Tuning a nanobody against a DUF503 protein

The target is a DUF503 domain-containing protein from a Bacillota bacterium.

Target sequence: MVVALMTLDLRLEAHSLKEKRMVVKSVLSRMHQRHNLSVYEASCHDVHNRACLAAAWVGPDPDSARRVLESVISLAEQAGAELLAQGLEFF

Starting nanobody, numbered sequentially along the chain: QVQLQESGGGLVQPGGSLRLSCAASGDDFDLYIMGWYRQAPGHQRELVAVKDSEGTALYTESVKGRFTISRDNARKMVYLQMNSLKPEDTAVYYCNAILDDDDDVNLPGPEYWGQGTQVTVSS

In silico complex, binder last:
Amino acid sequence: MVVALMTLDLRLEAHSLKEKRMVVKSVLSRMHQRHNLSVYEASCHDVHNRACLAAAWVGPDPDSARRVLESVISLAEQAGAELLAQGLEFF
Amino acid sequence: QVQLQESGGGLVQPGGSLRLSCAASGDDFDLYIMGWYRQAPGHQRELVAVKDSEGTALYTESVKGRFTISRDNARKMVYLQMNSLKPEDTAVYYCNAILDDDDDVNLPGPEYWGQGTQVTVSS
């Protein structure tokens, strides 16, 4: 059993905070529903072309956590975001 | 809770047009971000367009200038006008609704999907 903290630093094509809110809400909601992640936008709140997301996950092993991380990166990219950085920590 | 039902898909020649419709049922339609996604065979579902209740819209780059998302909040309807259709637009198109409550701007909201409607663009 592992507990993982996943972090994504994303660049967005949004040109306003209003556009950003739609993209970020979509990504967070899909991550939550697809993988049962506890997820939120942790920082970068006033930057329209960036989103800094954090997700907590509990599961059987680190390899499973990496597959979830790959999936959440794909969900962000499907919404038009570009991955700038990622993090994965185990507890 | 929201239920979504798409209609308007079909077969069309390249360069043609279609208008997709999505009927929503349930309360608080004006609190939802409404959207269209599509999934081609062998591909992941991808964003096409989203629109909030205040009129802000965002499109994926490949459909900009060709597709227009619109919504009628009073009738709880969402539309996708698709012009200048290409074979690459062939997919199942899904209506999507995400609750965007002002209390939780940095958190996920409930997400709902329709059953999908097929759009086929071929000669």

Every structure and binding outcome here comes from computation, and none has been measured.

The first round's mutation, D100S in the nanobody's CDR3, seems to leave predicted affinity intact. Aspartate forms salt bridges with the target's R21 and K25, while serine only rests against K25. New contacts elsewhere, with target E19 and E41, may compensate. The starting design stays the parent, meaning the best design so far.

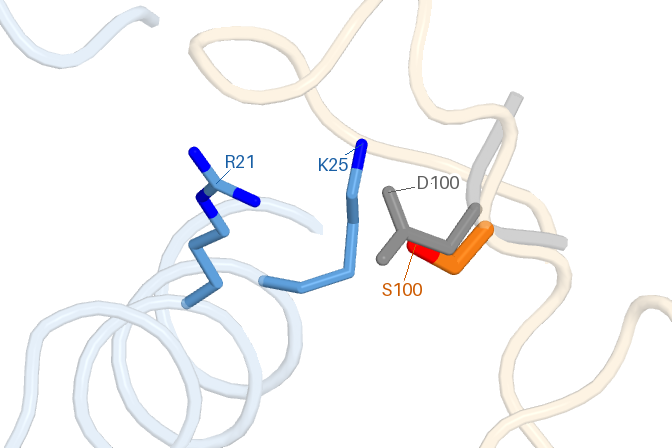
D100S with target R21 and K25, showing the old side chain in gray, the new one in orange and target residues in blue. The close-ups each come from a single predicted structure, whose polar contacts are dashed; the discussion ignores those that don't recur across predictions.

The predicted outcome of I33T, in CDR1, is a less stable complex. Isoleucine lies against M22 and K25 on a target helix, whereas the smaller, more polar threonine only grazes M22. Methionine and the stem of lysine are both greasy, so they probably favor a hydrophobic partner. The parent stays.

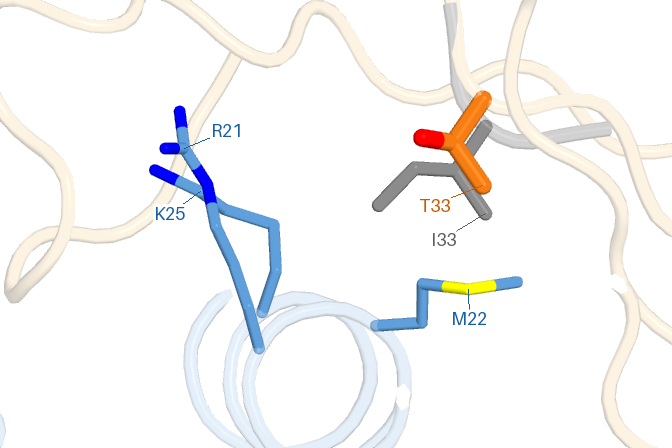
I33T with target R21, M22 and K25.

Model output for L99D, in CDR3: greatly improved binding. Neither side chain does more than brush the target's K25, so the effect looks indirect. The backbone of binder D102 gains hydrogen bonds to target R21 and K25, and framework Y37 switches its hydrogen bond from target S26 to R30. Extra negative charge may also suit this basic helix. L99D joins the parent.

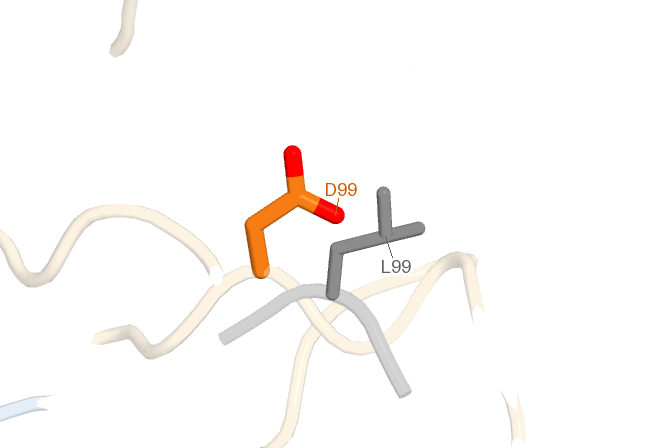
L99D, with no target residue close enough to draw.

Let's talk about A57V in CDR2, paired with V105E in CDR3. Together they hurt predicted binding badly. Position 57 stays at the fringe of target E19 and M22, while position 105 trades hydrophobic contact with target V24, K25 and L28 for a salt bridge to R21. That may be a poor exchange, though neither mutation is tested alone. Both are dropped.

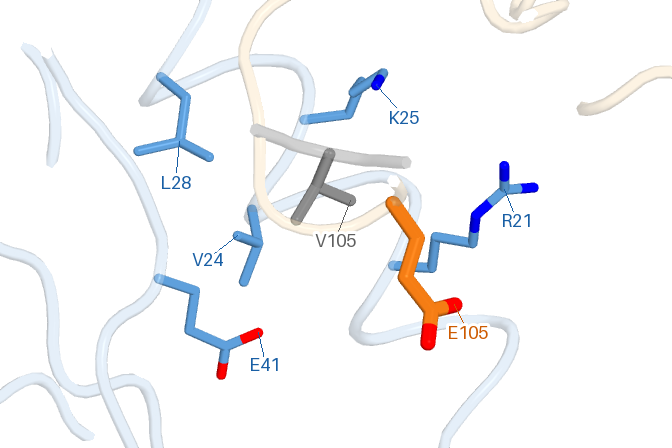
V105E with target R21, V24, K25, L28 and E41.

V50K in CDR2 with I98A in CDR3 seems to diminish predicted affinity sharply. In the parent, V50 touches the target's M22 and I98 its S26, but the variant cannot be placed reliably, so its contacts are unknown. A charge beside methionine or a gap left by alanine could be responsible. Neither is kept.

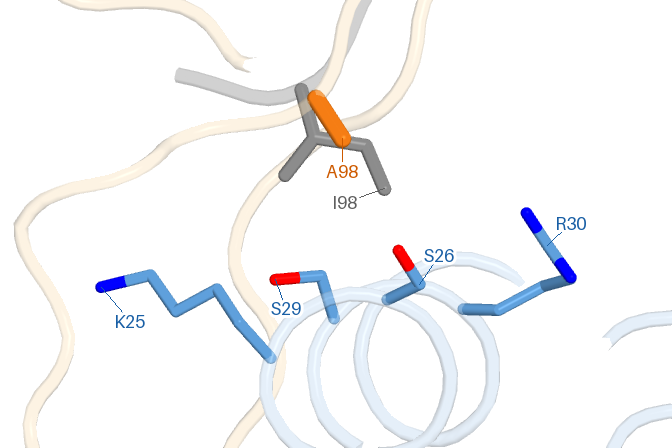
I98A overlaid on the parent's pose, with target K25, S26, S29 and R30.

The computed outcome of V105M is a much less stable complex. Methionine still meets target V24 and K25 and reaches R21, but no longer touches L28. The backbones of binder D102 and D103 also lose their hydrogen bonds to R21. Hydrophobicity alone appears insufficient, and valine's compact shape may matter. The parent keeps it.

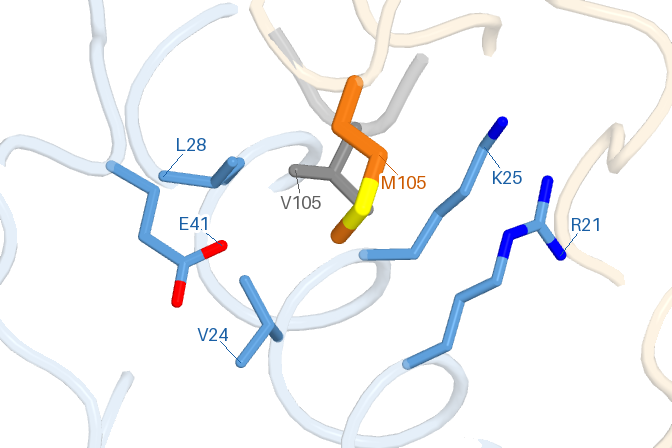
V105M with target R21, V24, K25, L28 and E41.

For I33E, the model output is severely impaired binding. Isoleucine's fit against target M22 and K25 gives way to a complex too uncertain to interpret. Along with the threonine result, this suggests that position 33 needs a nonpolar side chain, even with a lysine nearby. I33 stays.

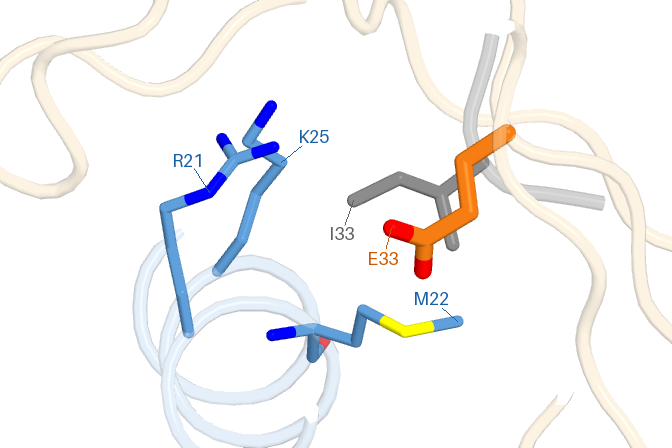
I33E with target R21, M22 and K25.

Now consider D104Q in CDR3. It is predicted to hurt binding a great deal. The backbone hydrogen bond to target K25 survives, but binder D102 loses its bond to R21 and T56 loses touch with target E19. Removing an acid near the basic helix may be costly, though the residue's own contacts don't explain the drop. D104 stays.

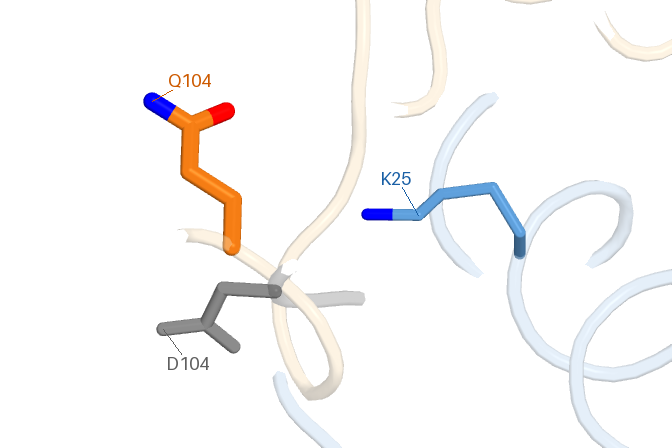
D104Q with target K25.

D101E, also in CDR3, seems to enhance predicted affinity. Neither acid holds a lasting contact with the target, and binder D102 actually loses its backbone hydrogen bond to R21. The charge is unchanged, and the contacts offer no explanation for the gain. D101E joins the parent.

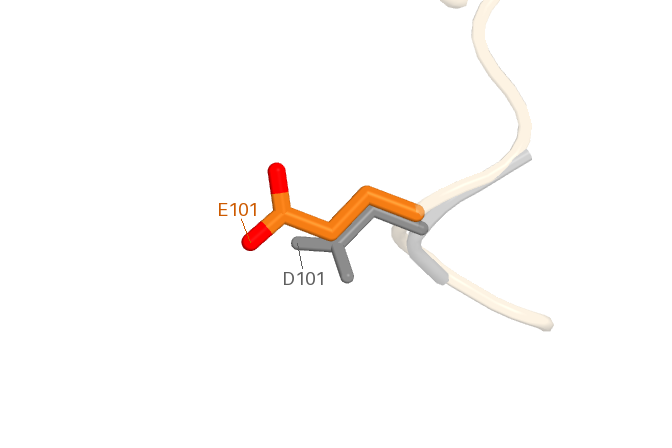
D101E, with no target residue near enough to show.

The modelled outcome of P108G, in CDR3, is a strongly destabilized complex. Proline nestles against target S29, H32 and V39, where helix meets strand. Glycine gives those up for a backbone hydrogen bond to Q33. The ring probably both fills this spot and stiffens the loop, so losing it could cost twice. P108 stays.

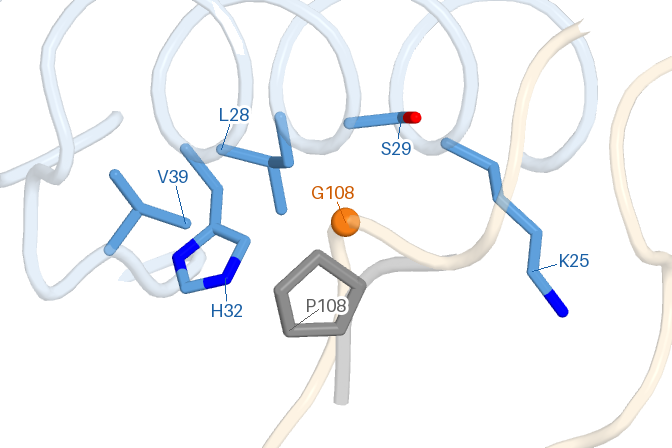
P108G with target K25, L28, S29, H32 and V39.

Model output for D100G: greatly impaired binding. The salt bridges to target R21 and K25 vanish, and glycine hardly reaches K25. Serine lost those bridges without penalty in an earlier parent, so charge may not be the whole story. Serine kept its side-chain contact with K25, which glycine cannot do, and glycine may also loosen the loop. D100 stays.

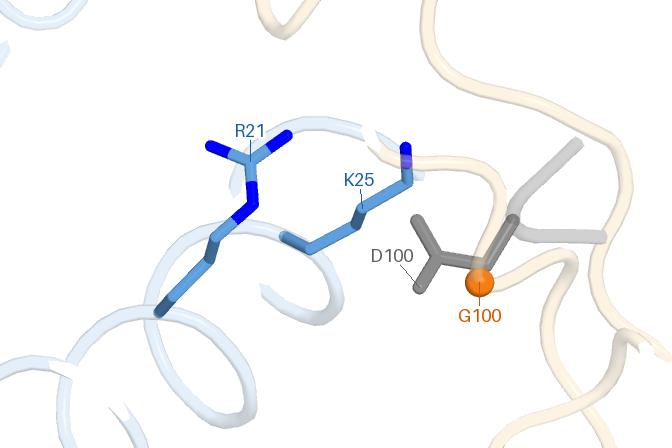
D100G with target R21 and K25.

Let's look at L107V with E111V, both in CDR3. The pair helps predicted binding. Position 107 keeps its backbone hydrogen bond to target K25. Position 111 gives up salt bridges to target R30 and R34, but lies against S29, R30 and Q33 and retains its backbone bond to Q33. Framework W113 also settles against R30, while Y37 returns to target S26. Closer packing may outweigh the lost charge pairs, though neither mutation can be credited alone. Both join the parent.

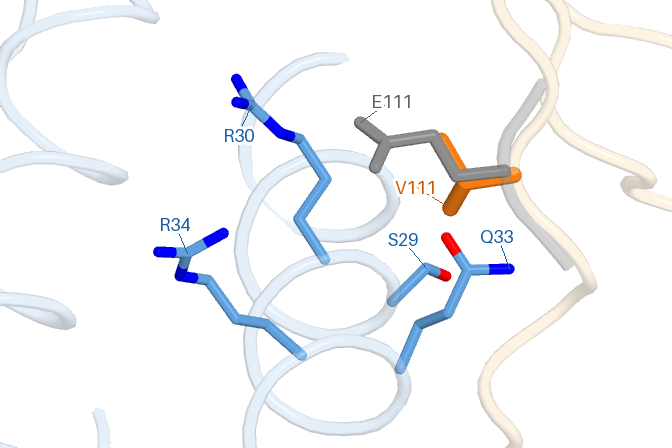
E111V with target S29, R30, Q33 and R34.

G109L, in CDR3, seems to diminish predicted affinity. The backbone hydrogen bond to target S29 remains, but leucine adds no contact of its own, and binder D103 loses its backbone bond to R21. The loop may need a conformation that glycine adopts more easily. G109 stays.

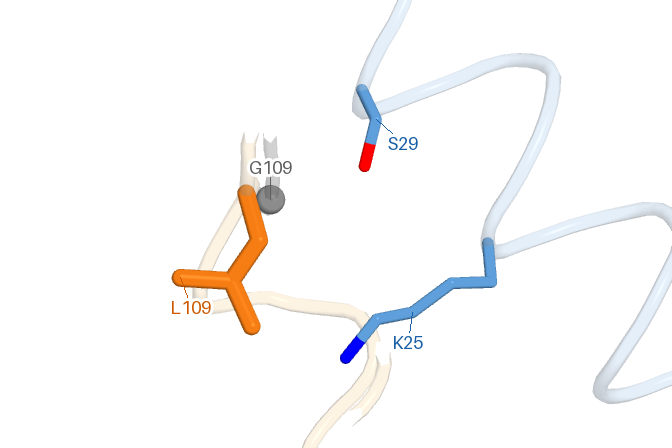
G109L with target K25 and S29.

The predicted outcome of I98L is an essentially unchanged complex. Leucine keeps the contact with target S26 and adds K25, while binder I33, P108 and V111 each give up some contact. The two similarly sized hydrophobic residues appear to redistribute the packing without improving it. The parent stands.

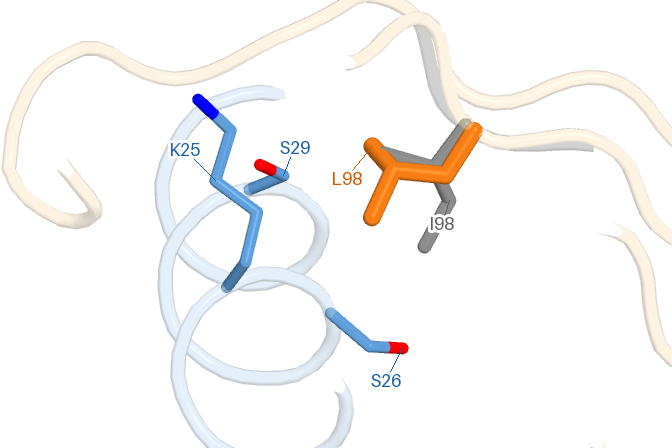
I98L with target K25, S26 and S29.

For E54Q in CDR2 with D102S in CDR3, the model output is roughly unaltered binding. Position 54 loses its salt bridge to target K18, while the backbone at 102 now bonds to R21 as well as K25. Either these acids are dispensable or the effects cancel. Neither mutation is kept.

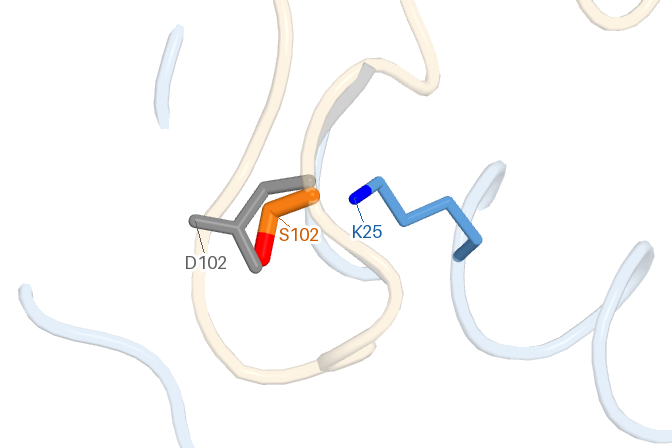
D102S with target K25.

Let's turn to N106P with P108Y, both in CDR3. They hurt predicted binding severely. Asparagine touches target Y40 and hydrogen bonds to the backbone of E41, and proline does neither. Tyrosine keeps the old contacts at 108 and adds target L28, but binder residues 102 to 104 lose backbone bonds to R21 and K25. Either mutation could be distorting the loop, and both are dropped.

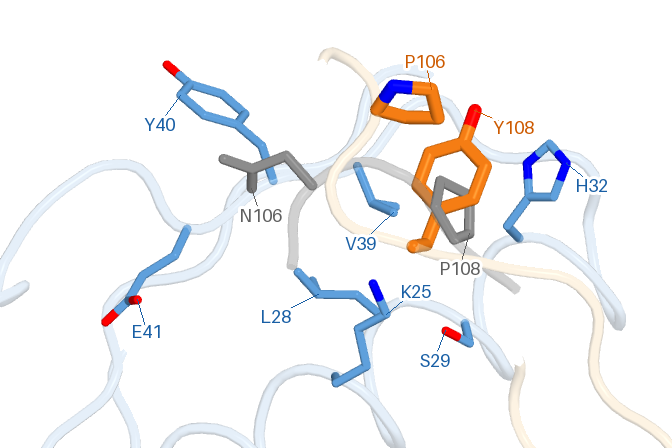
N106P and P108Y with target K25, L28, S29, H32, V39, Y40 and E41.

V105W seems to lower predicted affinity. Tryptophan keeps valine's contacts with target R21, V24 and K25, reaches K20 and hydrogen bonds to E41, yet binder D104 loses its backbone bond to K25. Every replacement tried here is longer than valine, and each may disturb the neighboring backbone. V105 stays.

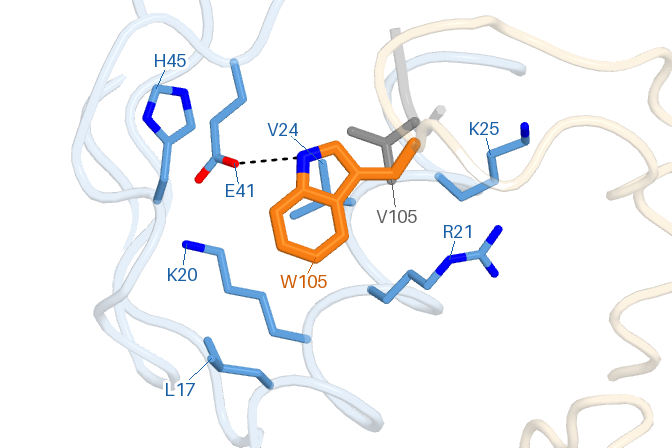
V105W with target L17, K20, R21, V24, K25, E41 and H45.

The computed outcome of A57L is a complex about as stable as before. Like alanine, leucine only skims target E19 and M22, and no other contact shifts. This tolerance hints that V105E drove the earlier loss alongside A57V, without proving it. The parent is unchanged.

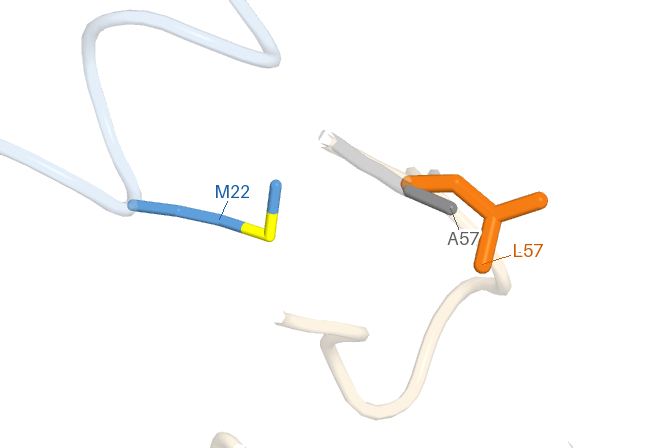
A57L with target M22.

The best design overall carries L99D, D101E, L107V and E111V. It is predicted to bind far better than the start, with a confidently modelled interface.

Final sequence: QVQLQESGGGLVQPGGSLRLSCAASGDDFDLYIMGWYRQAPGHQRELVAVKDSEGTALYTESVKGRFTISRDNARKMVYLQMNSLKPEDTAVYYCNAIDDEDDDVNVPGPVYWGQGTQVTVSS

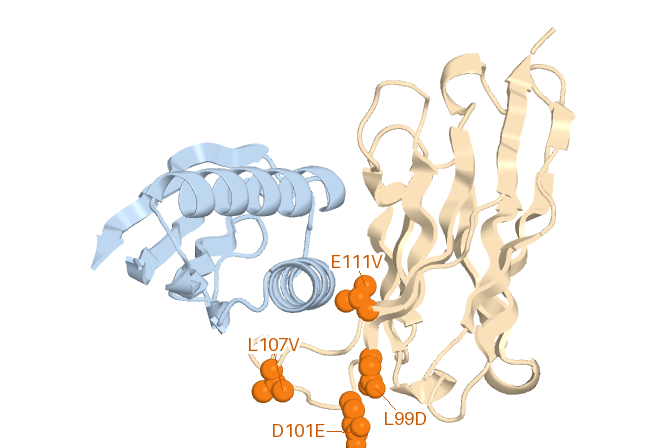
The final complex, with the target pale blue, the binder pale orange and side chains that differ from the start as orange spheres.

The predictions favor a binder that meets the target's basic helix, from K18 to Q33, with hydrophobic packing and an acidic CDR3. Binder I33 covers target M22 and K25 and needs to stay nonpolar, with V50 also against M22 and isoleucine or leucine at 98 against S26. The framework adds Y37 at target S26, W113 at R30, and Q44 and L47 around Q78, though none of these is tested by mutation.

In CDR3, the models favor acids at 99, 101 and 104, a side chain at 100 that reaches target K25, and a backbone free to hydrogen bond with R21, K25 and S29. They prefer compact valine at 105, proline at 108 and glycine at 109, with valines at 107 and 111 supported as a pair. N106 links the loop to the target's strand.

Avoid polar residues at 33, glycine at 100 or 108, longer side chains at 105, and the pairs V50K with I98A and N106P with P108Y. Against this target, an extra salt bridge or a larger contact patch is no guarantee of better predicted binding, and preserving the loop's fit appears to matter more.